Design review: a three-helix minibinder on a low molecular weight phosphatase

The target is a low molecular weight phosphatase family protein from the Parcubacteria group, and the binder is a 93-residue helical minibinder. Each effect on binding described here is a computer's verdict, drawn from how a structure prediction model scored the interface; the structures are computed too, and nothing was measured.

Target sequence: MAKAILCVCMGNTCRSPMVEALVRQGLAERGIEAQVESCGLLDELLEGKFTTANEHSIEMMSHEGIDISGHEPRHVSVVGDIGSFDAIIAVTDSVKSTLIELGADGERIVVLNGANGGVPDPYEKGRDAYVQCIATIKGALPDVIAVL

Starting design: NKLEAAEEMLEIAEEFKELAEENREIASKINDEAAVMLLTLADREGLDSGFDRIYIAMLGRGFPQTSEEYIERFDDVIEELEEIIEEEAEAEQ

This is the structural model for those sequences.
């Protein structure tokens, strides 16, 4: 039976699409069947304002051999029952707090790189910020994947 | 200057490798910090093909499970940097 995993950031354009792709890849490498999705918390997602992953996120994933150019950003409200996910990966404590306010079970939420302040937001900070972001994600994911 | 940047990056990689060998329990953190420094410098200096090669060597091979695997990535990136230096030196001729 496949595990259901949800990766969450604010915009679902920069961080959570990369987390989604890398978690899916890491679980597949371990022979673990999973359905991995991502979403964002910003209300602008409901306005149809965001249509793709950020170009720098697409570039970083292409270096991993993963094509996320088809990613469609989505608001958390349209992913269905958030309680149906076996695990939720939040990019920051703030994202976790918001998910709990929306009714998620905090015991199912893991904050990626939580001991070190989460995953920094690279939005509008240039390509260097995405390098730092992806290095942070890749450094923190092994411990998370090990307990999924 | 691309050649000078590549030479500086090689020095950085060698210094971080020694640091990782001396501090194996945090080799993964040392590897991540080195990757950020090298990729940032490659981007700033316009080493476009160098950026891809450094990324693959340091980040692009899945998730290492041992400190030794993280340290071995430095050997790969040092080899790539030596090739980049040769290529840039020829381009200046």
């Amino acid at each position: 039976m496949a595990k259901a995993i949800l990766c969450v950031c604010m915009g679902n354009t920069c961080r959570s699409p990369m987390v989604e792709a890398l978690v899916r890849q890491g679980l597949a490498e371990r022979g673990i069947e999973a359905q991995v999705e991502s979403c964002g918390l910003l209300d602008e997602l409901l306005e149809g304002k965001f249509t793709t992953a950020n170009e720098h996120s697409i570039e970083m994933m292409s270096h991993e051999g993963i094509d996320i150019s088809g990613h469609e950003p989505r608001h958390v409200s349209v992913v269905g029952d958030i309680g149906s996910f076996d695990a939720i990966i939040a990019v920051t404590d703030s994202v976790k707090s918001t998910l709990i306010e929306l009714g998620a079970d905090g015991e199912r939420i893991v904050v990626l790189n939580g001991a070190n302040g989460g995953v920094p937001d690279p939005y509008e900070k240039g390509r260097d910020a995405y390098v730092q972001c992806i290095a942070t994600i890749k450094g923190a994911l092994p411990d998370v994947i090990a307990v999924l | 200057n691309k050649l000078e940047a590549a030479e500086e990056m090689l020095e950085i990689a060698e210094e971080f490798k020694e640091l990782a060998e001396e501090n194996r329990e945090i080799a993964s953190k040392i590897n991540d910090e080195a990757a950020v420094m090298l990729l940032t410098l490659a981007d700033r200096e316009g080493l476009d093909s160098g950026f891809d090669r450094i990324y693959i060597a340091m980040l692009g091979r899945g998730f290492p499970q041992t400190s030794e695997e993280y340290i071995e990535r430095f050997d790969d990136v040092i080899e790539e940097l030596e090739e980049i230096i040769e290529e840039e030196a020829e381009a200046e001729q």

The starting design laid its second and third helices, and the loop after them, against helical surface on the target. On helix 2, L39 packed on the target's V131, D43 paired with R127 while sitting close to the like-charged D128, and R44 formed a salt bridge with D128. On helix 3, F51 covered M60, H63, R127 and V131, D52 lay against H63, and Y55 packed on H63, E64 and I134 with a hydrogen bond to E64. The backbone of L59 hydrogen-bonded to K138, and in the loop F63 rested on K138, L141, P142 and I145. Whether this design or any variant of it truly binds is unknown.

The first mutant carried one swap on helix 2, D43S. The old aspartate held a salt bridge with the target's R127 but also put a negative charge near D128. According to the prediction, the D43S variant bound the target better than the starting design, and it became the best design so far. S43 kept a hydrogen bond to R127 in place of the salt bridge. The likely reason is that an uncharged side chain no longer repelled D128.

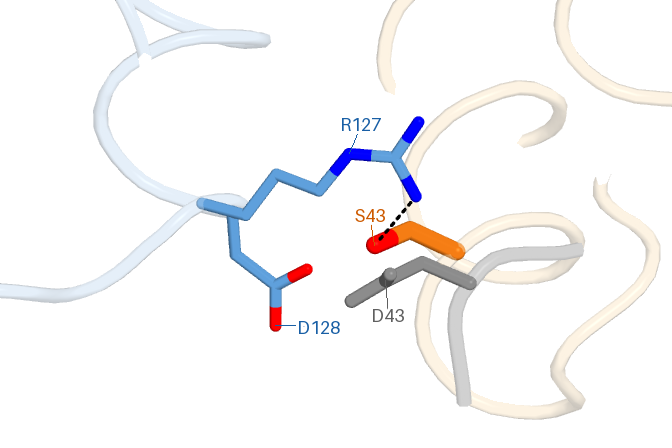
Close-up of D43S, with the old side chain in gray, the new one in orange and the target's R127 and D128 in blue. The close-ups each come from a single predicted structure, whose polar contacts are dashed; the text goes by what most predictions agree on, which may be fewer bonds.

The next mutant, built on that design, was D52E on helix 3. D52 packed on the target's H63 and hydrogen-bonded to it. Carrying D52E, the binder was predicted to be improved in binding relative to the best design so far, and the swap was kept. E52 still packed on H63, but the hydrogen bond was gone, so the listed contacts do not explain the gain. What the two residues share is a negative charge beside a histidine.

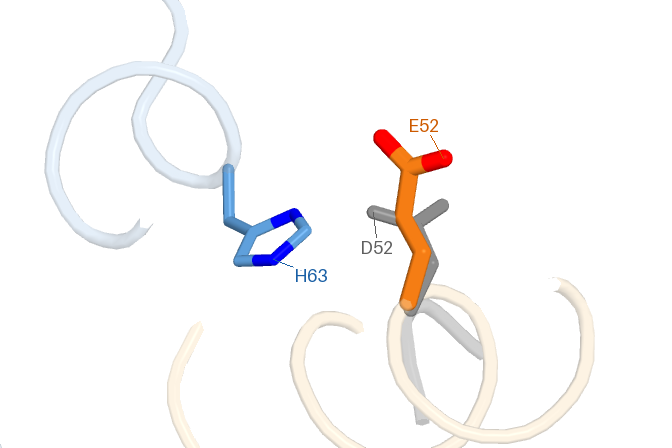
Close-up of D52E beside the target's H63.

Two swaps came together next: R44I on helix 2 and E52D on helix 3, the latter restoring the starting residue. R44 packed on the target's D128 and formed a salt bridge with it, while E52 packed on H63. With R44I and E52D, predicted binding got much worse, and the pair was dropped. The model gave no reliable placement, so no new contacts can be read. Isoleucine cannot pair with D128, which probably mattered, though the two swaps were not separated.

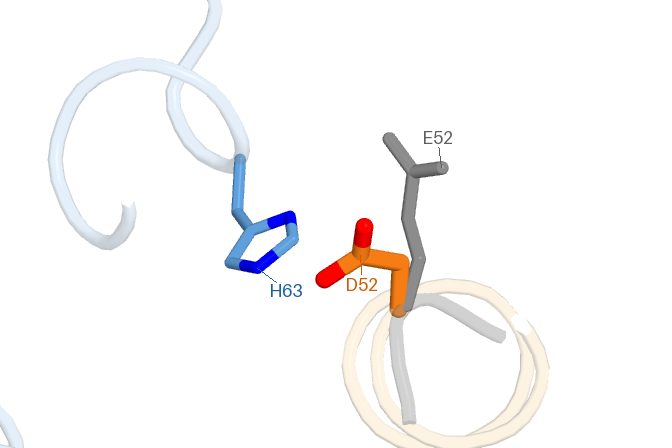
Close-up of E52D near the target's H63, with the variant laid onto the earlier design's pose.

Another double mutant changed helix 2 alone, with V36K and T40E. V36 packed on the target's Q132, and T40 made only slight contact with D128 and V131. The predicted grip of the V36K, T40E variant on the target loosened severely, and the best design so far stayed as it was. Its pose was too uncertain to show what the new residues touched. A plausible cause is E40 bringing a negative charge towards D128, but V36K also replaced a hydrophobic side chain with a charged one, and the pair cannot be split.

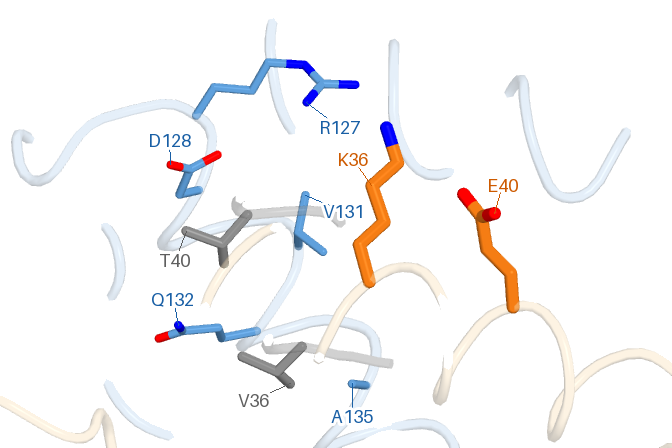
Close-up of V36K and T40E near the target's R127, D128, V131, Q132 and A135.

In the loop after helix 3, the mutant G62Y replaced a glycine that had no steady contact with the target. Variant G62Y was annotated as affinity-lowering by the prediction, a plain loss, so G62 was retained. Y62 only grazed the target's E29 and K138. Those contacts do not explain the result; the added bulk may have disturbed the loop.

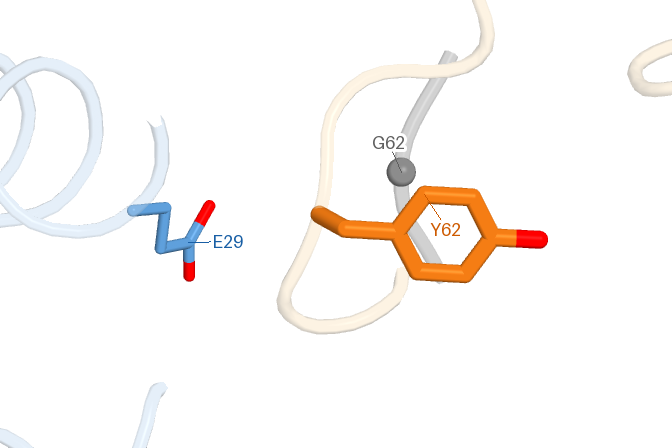
Close-up of G62Y, with the target's E29 drawn.

The next mutant paired V36T on helix 2 with E52H on helix 3. V36 packed on the target's Q132 and E52 on H63. According to the prediction, the V36T, E52H variant bound the target far worse than the best design so far, and neither swap was carried forward. The interface was not confidently placed. Threonine is more polar than valine, and histidine lacks glutamate's negative charge next to H63; either change could have hurt, and this mutant cannot say which.

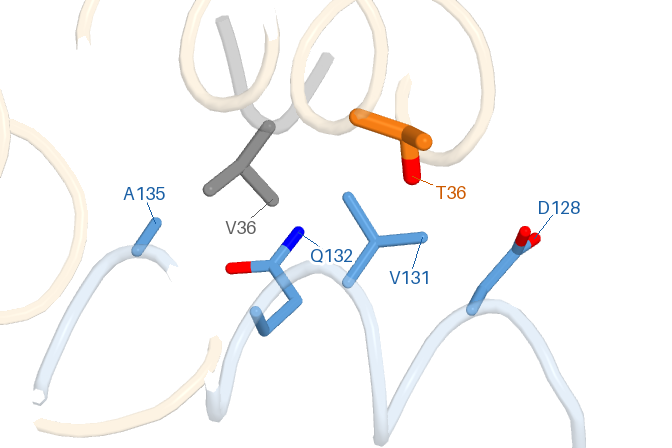
Close-up of V36T near the target's D128, V131, Q132 and A135.

Helix 2 was changed at two places in the mutant D32H, T40K. D32 lightly touched the target's G139, and T40 made faint contact with D128 and V131. Carrying D32H and T40K, the binder was predicted to be improved in binding, and both swaps joined the best design so far. H32 made light contact with A135 and G139. K40 packed on D128, while R44 lost its packing there but kept its salt bridge. A positive side chain beside D128 is a sensible reason for the gain, although the share owed to H32 is unknown.

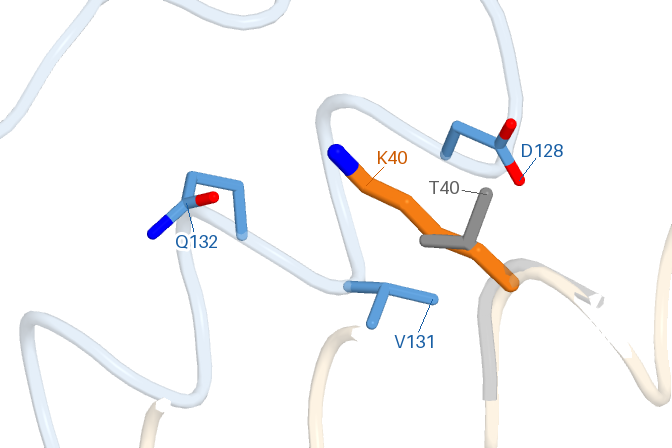
Close-up of T40K near the target's D128, V131 and Q132.

On helix 3, the mutant F51L altered a residue that packed on four target residues: M60, H63, R127 and V131. Now, when it came to F51L, predicted binding to the target got much worse, and F51 stayed. The model could not settle the variant's pose. Leucine is hydrophobic too, but smaller and not aromatic, so it probably fills this broad contact poorly.

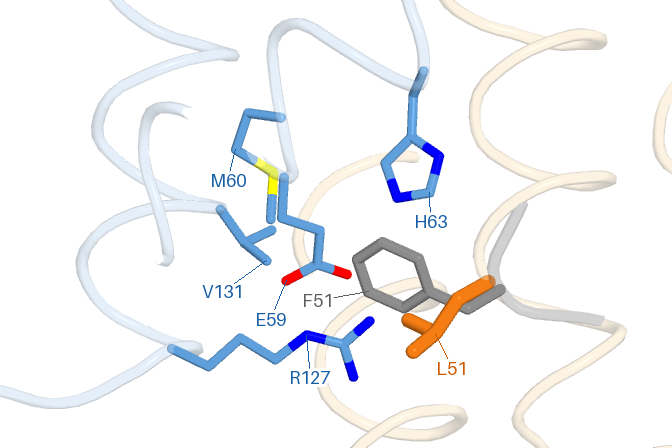
Close-up of F51L among the target's E59, M60, H63, R127 and V131, with the variant laid onto the earlier design's pose.

Two phenylalanines entered helix 2 in the mutant H32F, S43F. H32 had slight contact with the target's A135 and G139, while S43 packed on R127 and hydrogen-bonded to it. The predicted grip of the H32F, S43F variant loosened sharply, and both swaps were set aside. F32 packed on K138 and G139, and F43 packed on R127 without the hydrogen bond. More packing therefore did not mean better predicted binding. Losing the polar contact at R127 may be part of the reason, but the swaps came as a pair.

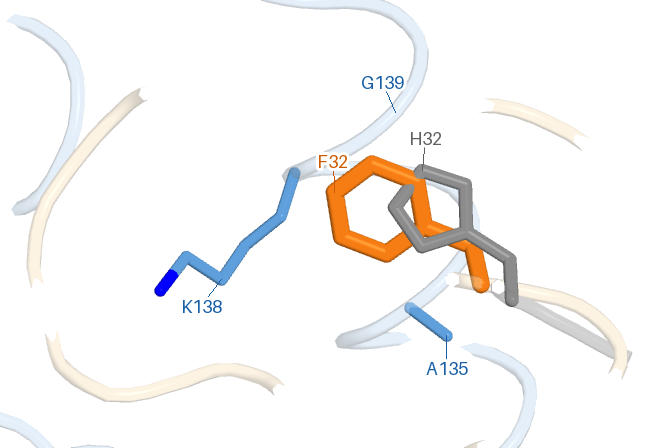
Close-up of H32F near the target's A135, K138 and G139.

The mutant L59M sat near the end of helix 3, where the backbone of L59 hydrogen-bonded to the target's K138. Variant L59M was annotated as affinity-preserving by the prediction, about level with the best design so far, which kept its leucine. M59 retained the backbone hydrogen bond and added packing on A135. Both side chains are hydrophobic and of similar size, which fits so small an effect.

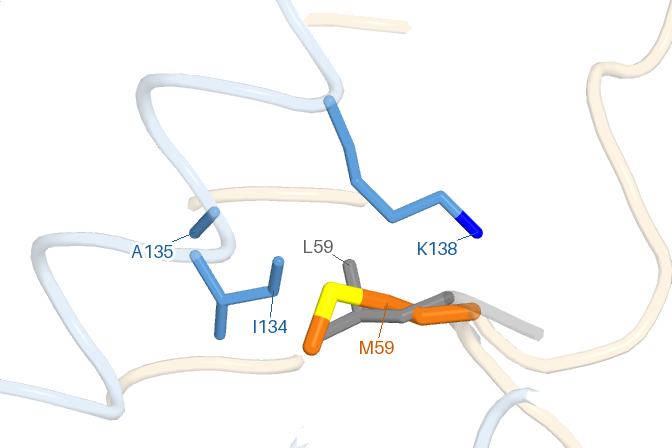
Close-up of L59M near the target's I134, A135 and K138.

Another helix 2 pair was L39G with S43K. L39 packed on the target's V131, and S43 both packed on R127 and hydrogen-bonded to it. According to the prediction, the L39G, S43K variant bound the target far worse than the best design so far, so L39 and S43 remained. No trustworthy pose emerged. Glycine has no side chain to cover V131, and lysine carries the same charge as R127; each is a likely fault, but their shares cannot be told apart.

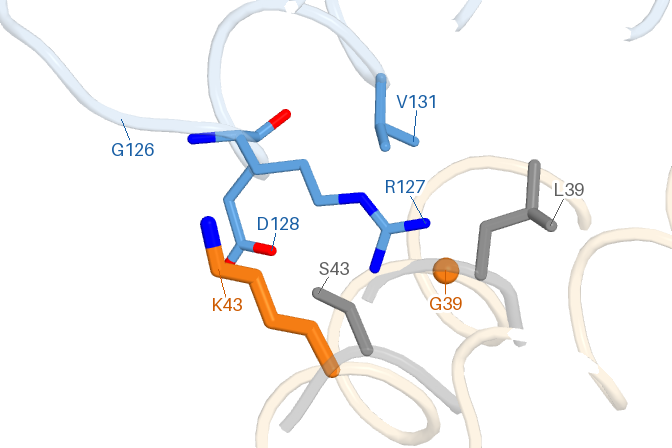
Close-up of L39G and S43K near the target's G126, R127, D128 and V131, with the variant laid onto the earlier design's pose.

On helix 3, the mutant I56D replaced an isoleucine that only brushed the target's H63. Carrying I56D, the binder was predicted to be impaired in binding relative to the best design so far, and I56 was kept. D56 had no steady contact with the target. The loss of so slight a touch hardly accounts for the result, but a charged residue may suit this hydrophobic position poorly.

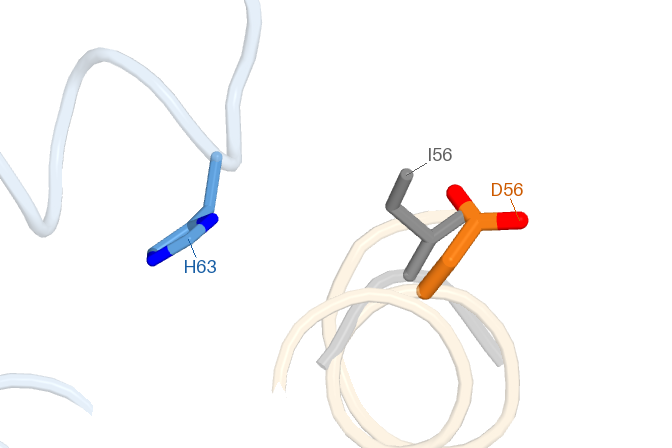
Close-up of I56D near the target's H63.

The next mutant joined L39M on helix 2 to F63L in the loop. L39 packed on the target's V131, and F63 on K138, L141 and P142. Now, when it came to L39M with F63L, predicted binding got much worse, and neither swap was kept. M39 still packed on V131, while L63 held K138 and P142 but lost L141. G62 gained a backbone hydrogen bond to K138, yet V36 lost its packing on V131, S43 its hydrogen bond to R127, and R44 its salt bridge with D128. The smaller, non-aromatic side chain at 63 may have contributed, but the damage cannot be assigned to one swap.

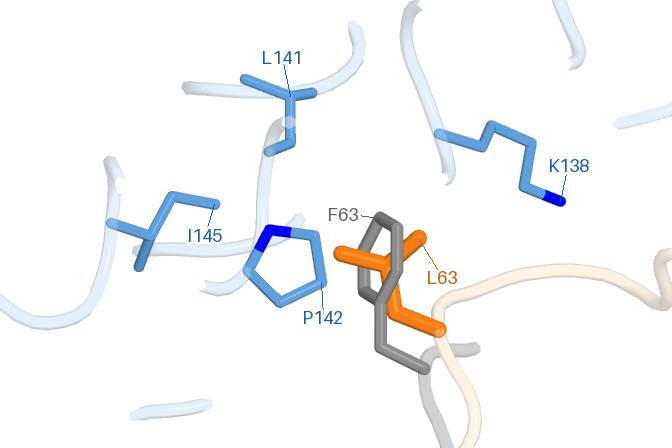
Close-up of F63L near the target's K138, L141, P142 and I145.

At the start of helix 2, the mutant N31L changed an asparagine that had no steady contact with the target. The predicted grip of the N31L variant on the target tightened, and it became the best design so far. L31 made no steady contact either. Instead, H32 now packed on A135 and K138, and F63 regained I145. The effect looks indirect, and the contacts do not show how L31 brought it about.

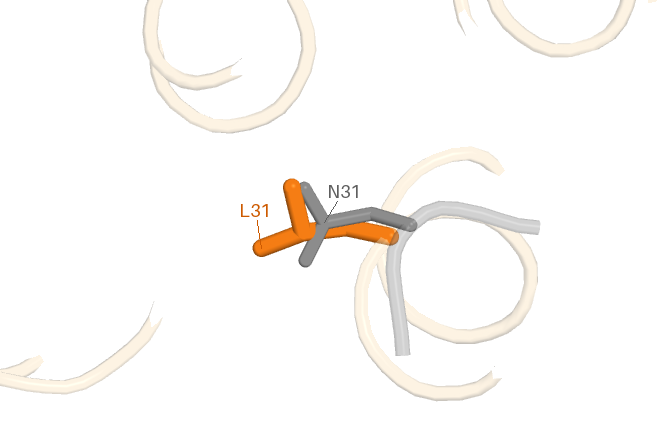
Close-up of N31L, where no target residue lies close enough to be drawn.

Position 52 came up again in the mutant E52Y. E52 packed on the target's H63. Variant E52Y was annotated as strongly affinity-lowering by the prediction, and E52 stayed in place. The pose was not resolved with confidence. Tyrosine is aromatic and could in principle stack with a histidine, but it has no negative charge, which is the likelier point.

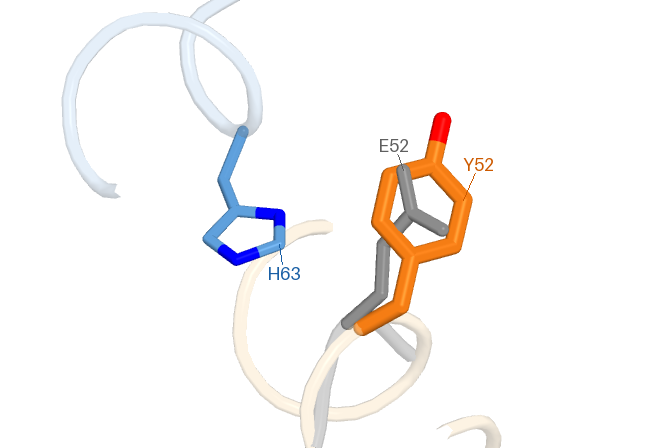
Close-up of E52Y near the target's H63, with the variant laid onto the earlier design's pose.

The mutant E52Q tested the same contact with H63 using a side chain of nearly the same size. According to the prediction, the E52Q variant bound the target far worse than the best design so far, which kept its glutamate. Again no dependable pose was found. Since glutamine differs from glutamate mainly in lacking the charge, this is the clearest sign that the charge itself matters here.

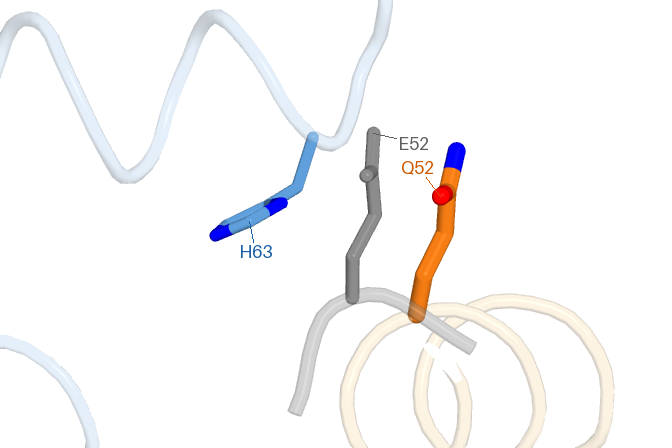
Close-up of E52Q near the target's H63.

H32F then returned as a mutant by itself. In the best design so far, H32 packed on the target's A135, K138 and G139. Carrying H32F alone, the binder was predicted to be impaired in binding, a plain loss, and H32 was retained. F32 still packed on K138 and G139 but no longer on A135. Both side chains are aromatic, so histidine's polarity may be what suits this spot.

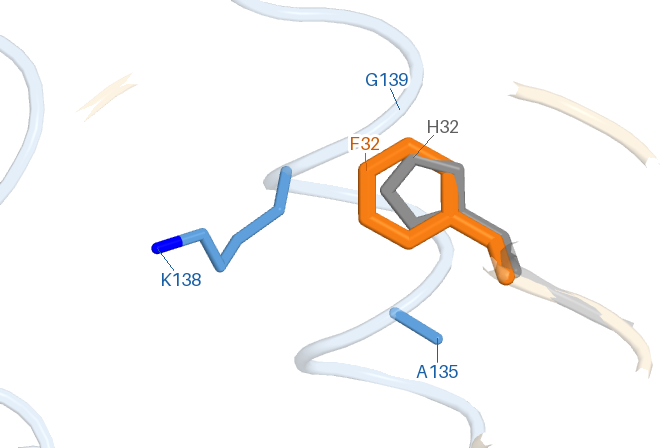
Close-up of H32F near the target's A135, K138 and G139.

The next mutant combined L59K on helix 3 with F63M in the loop. The backbone of L59 hydrogen-bonded to the target's K138, and F63 packed on G26, K138, L141, P142 and I145. Now, when it came to L59K with F63M, predicted binding got much worse, and the best design so far was unchanged. The new side chains had no firm placement. K59 would bring a positive charge towards K138, and methionine lacks the aromatic ring of F63; either could be at fault.

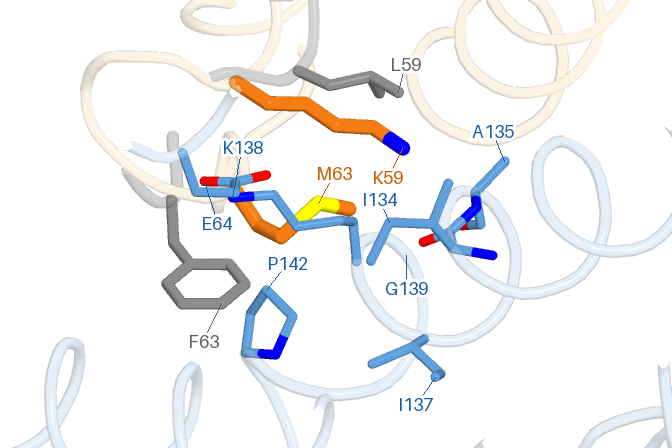
Close-up of L59K and F63M near the target's E64, I134, A135, I137, K138, G139 and P142, with the variant laid onto the earlier design's pose.

The overall best was therefore the N31L design, which differs from the start by N31L, D32H, T40K, D43S and D52E. It was predicted to bind far better than the starting design, with a confidently modelled interface.

Final design: NKLEAAEEMLEIAEEFKELAEENREIASKILHEAAVMLLKLASREGLDSGFERIYIAMLGRGFPQTSEEYIERFDDVIEELEEIIEEEAEAEQ

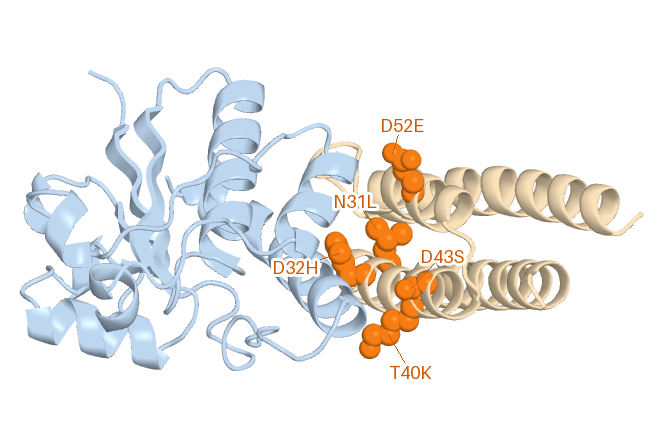
The whole final complex, with the target in pale blue, the binder in pale orange and the side chains that differ from the start as orange spheres.

What the predictions favor for this target is a hydrophobic core ringed by well-placed charge. F51 is central: it spans M60, H63, R127 and V131, and even leucine was predicted to fail there. F63 does similar work against G26, K138, L141, P142 and I145; its leucine and methionine versions scored badly, but always with a second swap. L39 and V36 should probably stay hydrophobic to cover V131 and Q132, with the same caution. Position 59 accepts leucine or methionine, while lysine was tried only in a failing pair.

Charge needs matching to the neighbor. Next to H63, position 52 wants an acid, with glutamate favored over aspartate; glutamine and tyrosine each cost a great deal alone. Around D128, the predictions favor keeping R44 and having lysine at 40, and they give reason to avoid adding negative charge. Facing R127, a small polar serine at 43 was preferred to aspartate, and the pairs that put phenylalanine or lysine there did poorly. Y55, which packs on M60, H63, E64 and I134 and hydrogen-bonds to E64, was never varied, so its importance is only presumed.

At the edges, histidine at 32 was favored over phenylalanine, and leucine at 31 helped without touching the target. Tyrosine at 62 and aspartate at 56 are best avoided. Extra contact alone is a poor guide: several swaps added packing without any predicted gain.